The target was a CBM20 domain-containing protein from Opitutae.

Target sequence: MKKTTKTTKSKALTPANKTKKAAAAPASKPRKTTPAVKKTTPAPVVTKITAQIDVGFGNTLYLRGEAPGLNWEHGVPMDCVADDQWTFTLPESVGPVIFKFLLNDEVWCAGDDFTLAPGSSGTFKPEF

Starting antibody Fv, each chain numbered sequentially: VH: QVQLVQSGAEVKKPGASVKVSCKASGYTFSTLHVNWVRQAPGQGLEWMGWILAVIGKTNYAQKVQGRVTMTADTSTSTAYMDLRSLRSDDTAVYYCARQEETRSSRWLSVWGQGTTVTVSS VL: DIVMTQTPLSLSVTPGQPASISCKSSQSLVDNNGDNQLYWYLQKPGQPPQLLIYKASNRASGVPDRFSGSGSGTDFTLKISRVEAEDVGIYYCMQDLNNRATFGQGTKVEIK

A model of the two together, with the target as the first chain:
């Protein structure tokens, strides 16, 4: 119901028309494929930022900050996963994650910068 | 260039209501809080509340909670403050003020000229 | 809500002399970044208020350097090193720590 349908997952990434991969079709090799090596690694460690807030229909929550994939100049949209729940996942950070929430990349949330220790995740309740 | 222009003076009787308008120009109206602050004669400033038009969120001072409604019309870039059940101690100059925001600070940057509301029998 | 208390409420100053205004809050105004969310305004006669000082000690653009703010936590001070005739008006401290602004009662500054 919320913007979790966002969309950005988009097919827009499909390259136009090019299938000619040009190339030369990469030589297809009609040979027996090697068996897939099954990898038994632990699940990757990620940092997940969760915001519990209903910002109303048509609005999107953004992050700005200091972390991989974030910066203070342009917000990155969060994923809406429920009417009052927003998430953003980033690779495990080597340093602290420092950030703030913005409404529509225009309105700063009240209060201080939020922080997460390296490798941790957290749930926050920003206010506007 | 940035400007807040308020409606004219009002004279009301106790028990009536008043609605003051605040028309904004020179900025994107819906994205900054509009605060309402009043000043009784010879008294200090009293914050009454704000509205954030983009989401329709309001926040009211406890002293006026239940008597005040703040609204906004984004199509005309106009904020409104409606104060009901007026009493003589609601006599004041009412200001609207645009809230300026940065990552680390919030202040009232641009003020309207004020609207005098007089409540008398 | 956070209560802001100013002293004195009125101040009569000989031109060229210093003035000092105290502002106390009912709770700490320090945010998690260490910034004091305390602001000073001047309301000159017949005008709406205008910002002088933000975050306790920073002068707003165009404000003369004879104005200075100091303090932290719950105790704040505005100083005018040499009062001039144009400094007449009512000075207010304001906090906005929790998105619910409150003002001190105001300090009227007059020239004597």
């Amino acid at each position: 119901m919320k913007k979790t349908t966002k969309t950005t997952k988009s097919k827009a990434l499909t390259p136009a028309n090019k299938t000619k991969k040009a190339a030369a079709a990469p030589a297809s090799k009609p040979r027996k494929t090697t068996p897939a090596v099954k990898k038994t690694t632990p699940a990757p460690v990620v940092t997940k930022i969760t915001a519990q807030i209903d910002v109303g229909f048509g609005n999107t929550l953004y992050l700005r900050g200091e972390a991989p994939g974030l910066n203070w100049e342009h917000g990155v949209p969060m994923d809406c996963v429920a009417d009052d729940q927003w998430t953003f996942t980033l690779p495990e950070s080597v340093g602290p994650v420092i950030f703030k929430f913005l409404l529509n990349d225009e309105v700063w949330c009240a209060g201080d910068d939020f922080t997460l220790a390296p490798g941790s995740s957290g749930t926050f309740k920003p206010e506007f | 260039q940035v400007q807040l222009v308020q409606s004219g003076a009002e004279v009301k009787k106790p028990g009536a209501s008043v609605k003051v308008s605040c028309k904004a120009s020179g900025y994107t109206f819906s994205t900054l809080h509009v605060n309402w602050v009043r000043q009784a004669p010879g008294q200090g400033l009293e914050w009454m509340g704000w509205i954030l038009a983009v989401i329709g969120k309001t926040n009211y001072a406890q002293k006026v909670q239940g008597r005040v409604t703040m609204t906004a019309d984004t199509s005309t870039s106009t904020a409104y403050m409606d104060l009901r059940s007026l009493r003589s101690d609601d006599t004041a100059v009412y200001y609207c003020a645009r809230q300026e925001e940065t990552r680390s600070s919030r202040w009232l940057s641009v003020w309207g000229q004020g609207t005098t509301v007089t409540v008398s029998s | 809500d956070i209560v802001m208390t100013q002293t004195p409420l009125s101040l009569s100053v000989t031109p060229g002399q210093p003035a000092s205004i105290s502002c106390k809050s009912s709770q700490s105004l320090v945010d998690n970044n260490g910034d004091n969310q305390l602001y000073w305004y001047l309301q000159k006669p017949g005008q709406p208020p205008q910002l002088l000082i933000y975050k306790a000690s920073n002068r707003a653009s165009g404000v003369p350097d004879r104005f200075s703010g100091s303090g932290s936590g719950t105790d704040f001070t505005l100083k005018i090193s040499r009062v001039e005739a144009e400094d007449v008006g009512i000075y207010y401290c304001m906090q906005d720590l929790n998105n619910r602004a409150t003002f001190g009662q105001g300090t009227k500054v007059e020239i004597k």

All structures and binding outcomes here were predicted by computation, not measured.

## Mutant 1: heavy-chain L52D and R103P

Heavy-chain Leu52 rested against target Val107 and Phe128. Heavy-chain Arg103 lay against target Trp72 and Trp108, made a backbone hydrogen bond to Lys100 and formed a salt bridge with Asp113. With L52D and R103P together, the predicted hold on the target was far looser than that of the starting design, which remained the current lead. No reliable pose emerged, and neither substitution could be blamed individually.

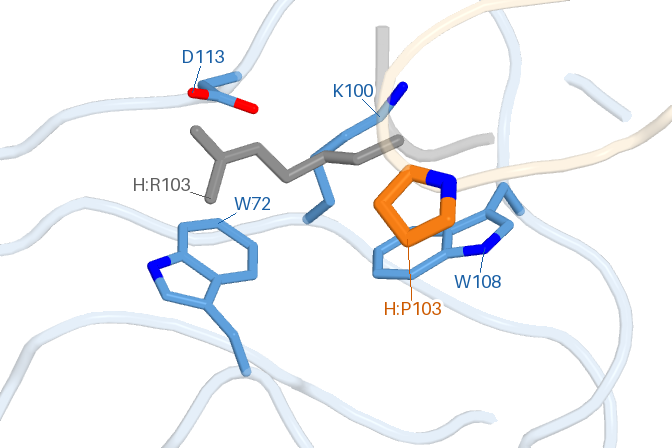
Heavy-chain R103P laid onto the earlier pose near target Trp72, Lys100, Trp108 and Asp113, with the old side chain gray, the new one orange and target residues blue. In every panel, a dashed line is a polar contact in that particular model; the description keeps to bonds found in a majority of the models.

## Mutant 2: heavy-chain T31Y

Heavy-chain Thr31 only grazed target Glu106 and Val107. The modeled complex suggested that T31Y left binding about the same, so it was not kept. Tyrosine packed against both residues, but the extra contact apparently added little.

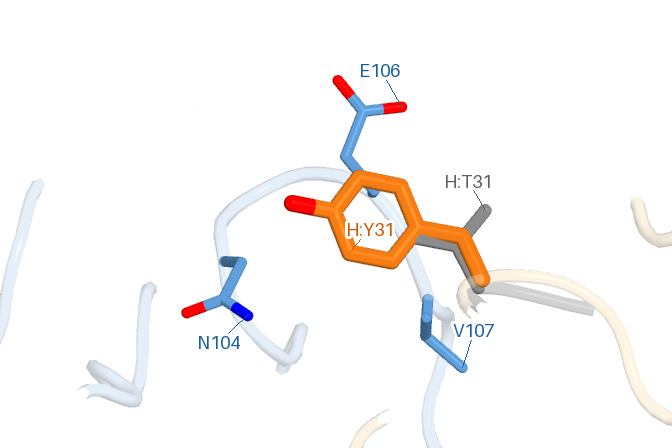
Heavy-chain T31Y near target Asn104, Glu106 and Val107, with the old binder laid onto the new pose.

## Mutant 3: light-chain D31S

Light-chain Asp31 sat against target Asp112, putting negative charges side by side. Computationally, the D31S mutant bound far more favorably and became the current lead.

Serine hydrogen-bonded to Asp112, and light-chain Asn33 gained packing and a backbone hydrogen bond there. Hydrogen bonds from heavy-chain Lys57 to target Phe128 and from light-chain Asn32 to Asp112 were lost. Replacing charge repulsion with a hydroxyl donor probably outweighed those losses.

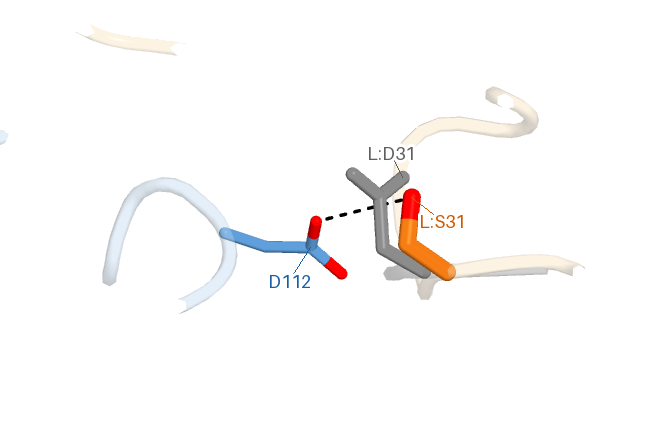
Light-chain D31S beside target Asp112.

## Mutant 4: heavy-chain H33F

Heavy-chain His33 made marginal contact with target Phe128. H33F was predicted to be a weaker binder than the current lead and was dropped. Phenylalanine packed against target Val107 and Phe128, but the pose shifted and heavy-chain Leu52 lost its packing with Phe128. The larger ring may have competed with a useful neighbor.

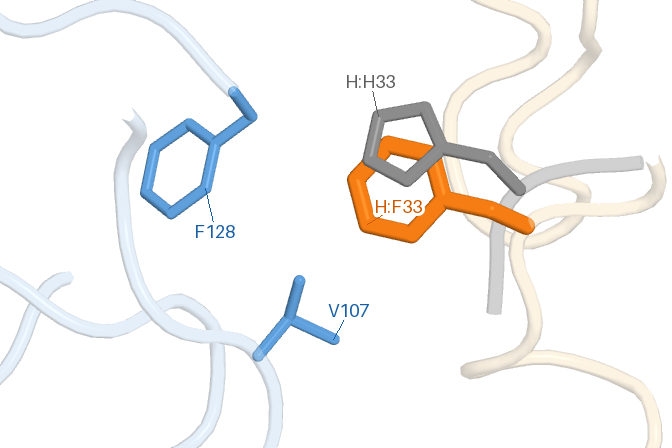
Heavy-chain H33F with target Val107 and Phe128.

## Mutant 5: heavy-chain L52V

L52V shortened the heavy-chain leucine lying against target Val107 and Phe128. Judged against the current lead, its modeled hold was far looser, so leucine stayed. Valine merely brushed target Leu103 and Phe128, and new contacts elsewhere, including heavy-chain Val54 against Leu103, did not compensate. The position seemed to need leucine's reach as well as its hydrophobicity.

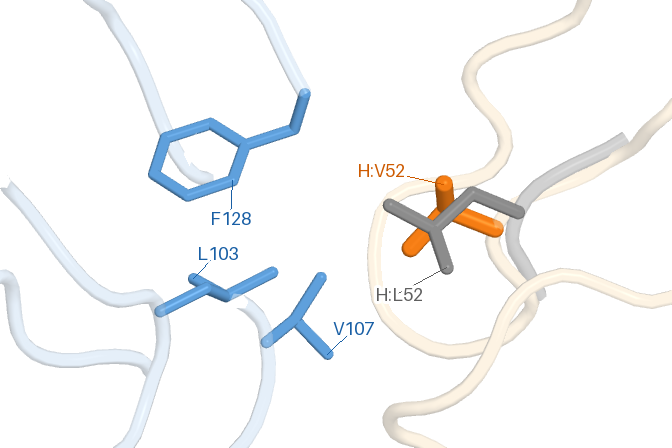
Heavy-chain L52V with target Leu103, Val107 and Phe128.

## Mutant 6: heavy-chain V54L

Heavy-chain Val54 scarcely reached target Asn59, Leu103, Asn104 and Val107. The modeled complex suggested that V54L tightened binding, and it joined D31S in the current lead. Leucine settled against Asn59 and Leu103, its extra carbon probably closing a gap that valine left open.

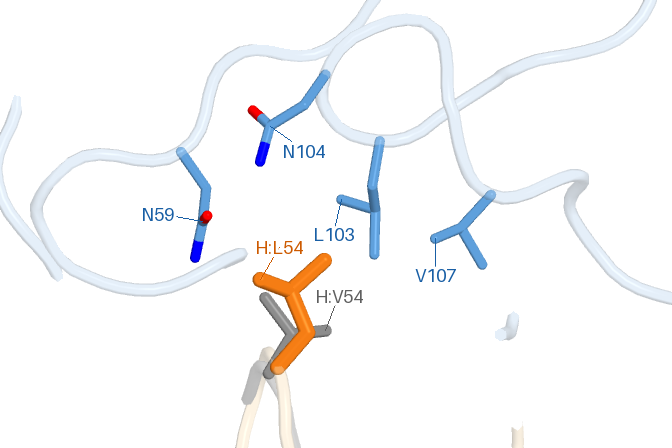
Heavy-chain V54L near target Asn59, Leu103, Asn104 and Val107, overlaid in the new pose.

## Mutant 7: light-chain N32S

Light-chain Asn32 made a backbone hydrogen bond to target Asp112. Computationally, N32S bound comparably to the current lead and was not adopted. In a shifted pose, serine kept that bond and added another to Asp112. The backbone interaction, available to either residue, may have mattered more than the side chain.

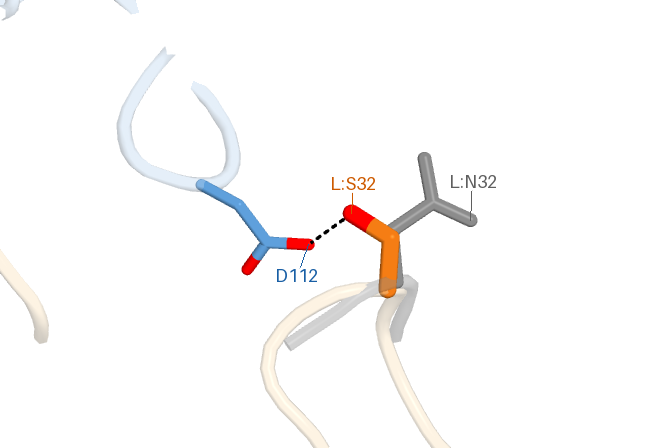
Light-chain N32S beside target Asp112, overlaid in the new pose.

## Mutant 8: heavy-chain R103P

R103P, now alone, replaced the heavy-chain arginine that engaged target Trp72, Lys100, Trp108 and Asp113. This mutant was a far weaker predicted binder than the current lead and was discarded. The pose moved, and proline kept the Lys100 backbone bond and Trp108 packing but lost Trp72 and the Asp113 salt bridge. Losing the long, charged side chain was the likely cause, although proline might also have strained the loop.

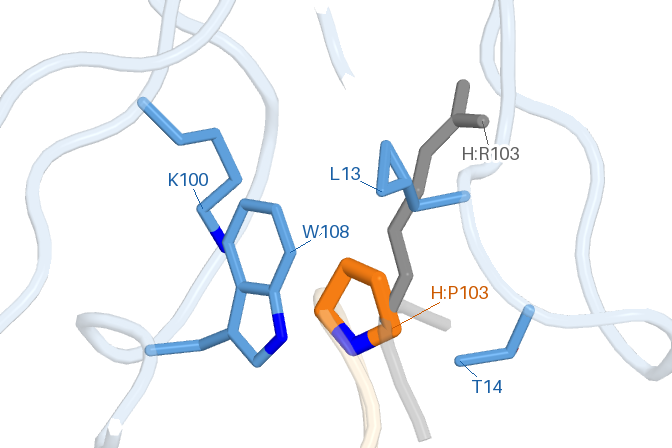
Heavy-chain R103P near target Lys100 and Trp108, overlaid in the new pose.

## Mutant 9: light-chain N99W

Light-chain Asn99 packed against target Ala110 and hydrogen-bonded to the Phe128 backbone. With N99W, the predicted hold was looser than the current lead's, so asparagine stayed. Tryptophan covered target Ala110 and Gly111 but gave up the hydrogen bond, suggesting that added bulk could not replace a well-placed polar group.

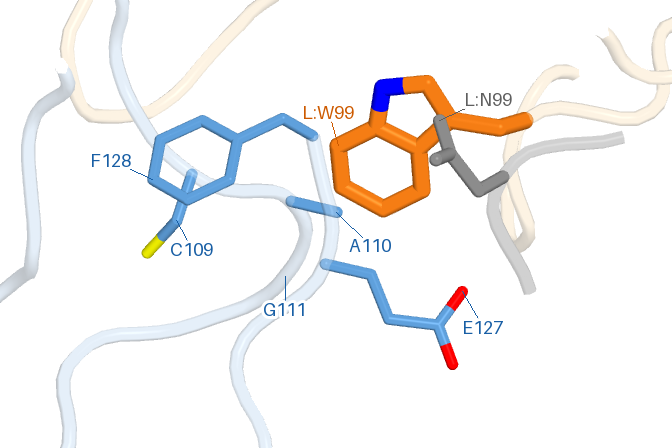
Light-chain N99W with target Ala110, Gly111 and Phe128.

## Mutant 10: light-chain S31A

S31A removed the hydroxyl through which light-chain Ser31 bonded to target Asp112. The model indicated looser binding than the current lead's, and serine was retained. Alanine hardly touched Asp112, and light-chain Asn99 lost its bond to target Phe128. Since alanine is also uncharged, serine had probably contributed more than relief from repulsion.

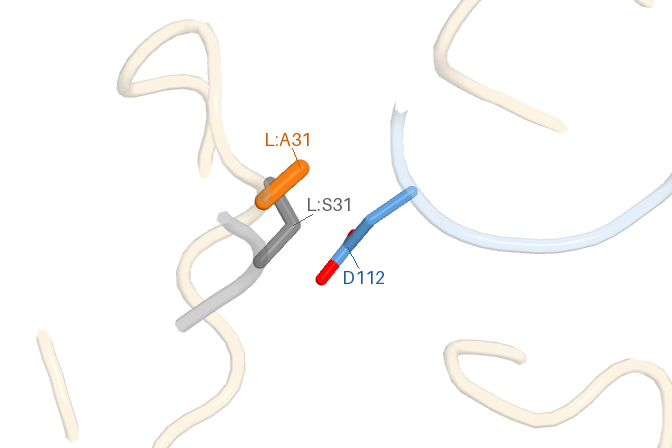
Light-chain S31A beside target Asp112, overlaid in the new pose.

## Mutant 11: heavy-chain R106Y

Heavy-chain Arg106 hydrogen-bonded to the backbone of target Trp108 and leaned on Ala110. Computationally, R106Y bound far less favorably than the current lead and was rejected. Tyrosine found no stable contact, the pose shifted, and light-chain Asn99 lost its packing against Ala110. A rigid ring apparently could not reach the backbone as flexible arginine had.

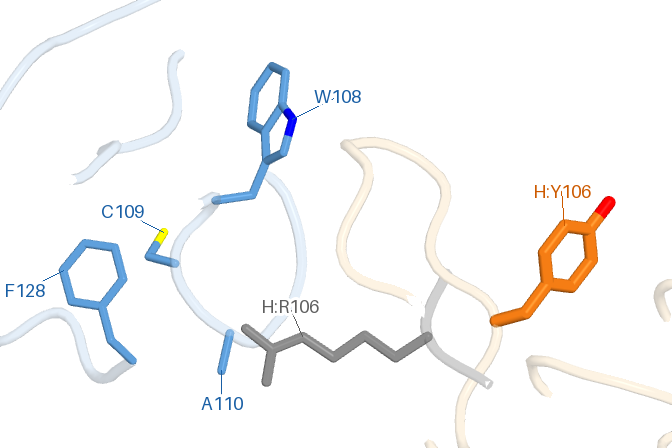
Heavy-chain R106Y with target Trp108, Cys109, Ala110 and Phe128.

## Mutant 12: heavy-chain R103M

R103M put a long, neutral side chain where heavy-chain Arg103 had paired with target Asp113 and touched Trp72, Lys100 and Trp108. The mutant was predicted to be a far weaker binder than the current lead, so arginine stayed.

Although the pose shifted, methionine preserved the packing against both tryptophans and the backbone bond to Lys100. The salt bridge was missing, as with proline, which pointed to charge as the likely requirement.

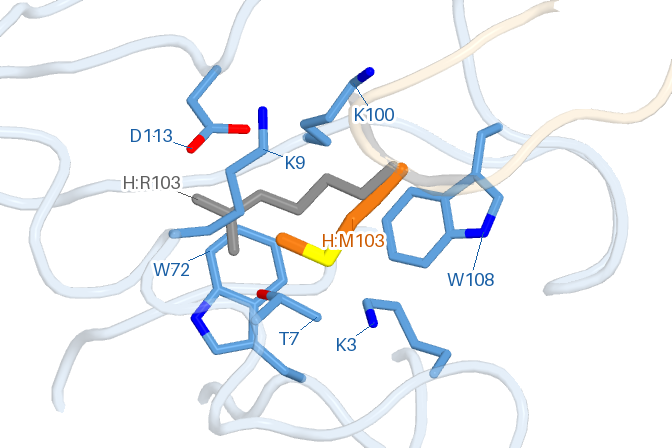
Heavy-chain R103M near target Trp72, Lys100, Trp108 and Asp113, overlaid in the new pose.

## Mutant 13: heavy-chain W50L and T102D

In the current lead, heavy-chain Trp50 only skimmed target Phe128, and heavy-chain Thr102 was at the fringe of target Trp108. With W50L and T102D together, the predicted hold was firmer, and both substitutions were carried forward.

Leu50 made no lasting contact and Asp102 remained marginal, so their own contacts did not explain the gain. The pose shifted, however: heavy-chain Glu101 packed against target Trp108 and bonded to its backbone, and light-chain Asn32 bonded to target Asp113. Heavy-chain Thr31 and Leu52 lost their packing against target Val107 and Phe128, respectively, and light-chain Ser31 lost its bond to target Asp112. The rearrangement may have supplied the benefit, but neither substitution could be credited alone.

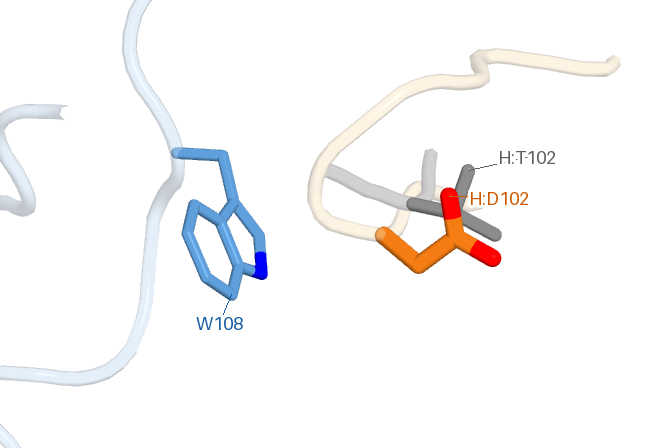
Heavy-chain T102D beside target Trp108.

## Mutant 14: heavy-chain L54V

L54V restored valine where heavy-chain Leu54 now packed against target Leu103. The modeled complex suggested that this loosened binding, and the current lead stood. Valine only grazed target Asn59, Leu103 and Asn104, so leucine's length apparently still mattered in the new pose.

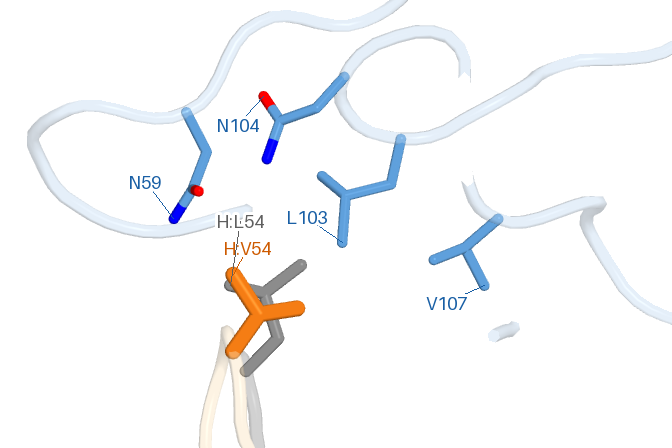
Heavy-chain L54V with target Asn59, Leu103, Asn104 and Val107.

## What the predictions favored

The best design was mutant 13, carrying light-chain D31S and heavy-chain W50L, V54L and T102D. It was predicted to bind far better than the start, with a confidently modeled interface.

Final sequence: VH: QVQLVQSGAEVKKPGASVKVSCKASGYTFSTLHVNWVRQAPGQGLEWMGLILALIGKTNYAQKVQGRVTMTADTSTSTAYMDLRSLRSDDTAVYYCARQEEDRSSRWLSVWGQGTTVTVSS VL: DIVMTQTPLSLSVTPGQPASISCKSSQSLVSNNGDNQLYWYLQKPGQPPQLLIYKASNRASGVPDRFSGSGSGTDFTLKISRVEAEDVGIYYCMQDLNNRATFGQGTKVEIK

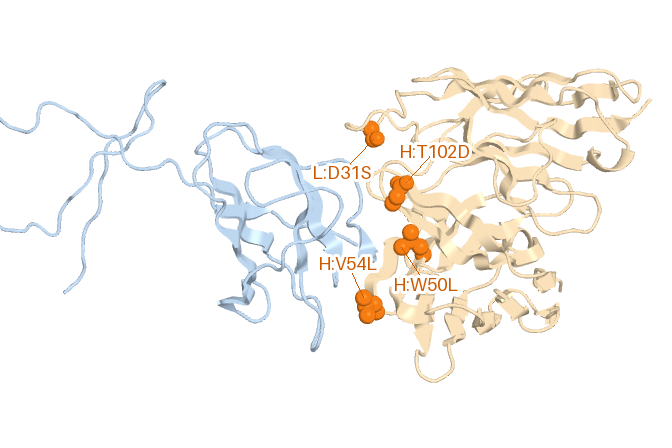
The final complex, with the target pale blue, the binder pale orange and side chains differing from the start as orange spheres.

The predictions favored arginine at heavy-chain 103, to pair with target Asp113 while lying against Trp72 and Trp108, and at heavy-chain 106, to reach the Trp108 backbone. Target Val107 and Leu103 suited leucine at heavy-chain 52 and 54. In the light chain, small polar side chains did well: serine at 31, asparagine or serine at 32 beside target Asp112, and asparagine at 99 for the target's Phe128 backbone. Heavy-chain Ile55, Lys57 and Glu101 also engaged target Leu103, Glu127 and Trp108, respectively, but were never varied.

The models argued against a negative charge at light-chain 31, shortening the leucines at heavy-chain 52 or 54, replacing either arginine, and adding aromatic bulk at heavy-chain 33 or light-chain 99, where new packing came at the expense of existing contacts.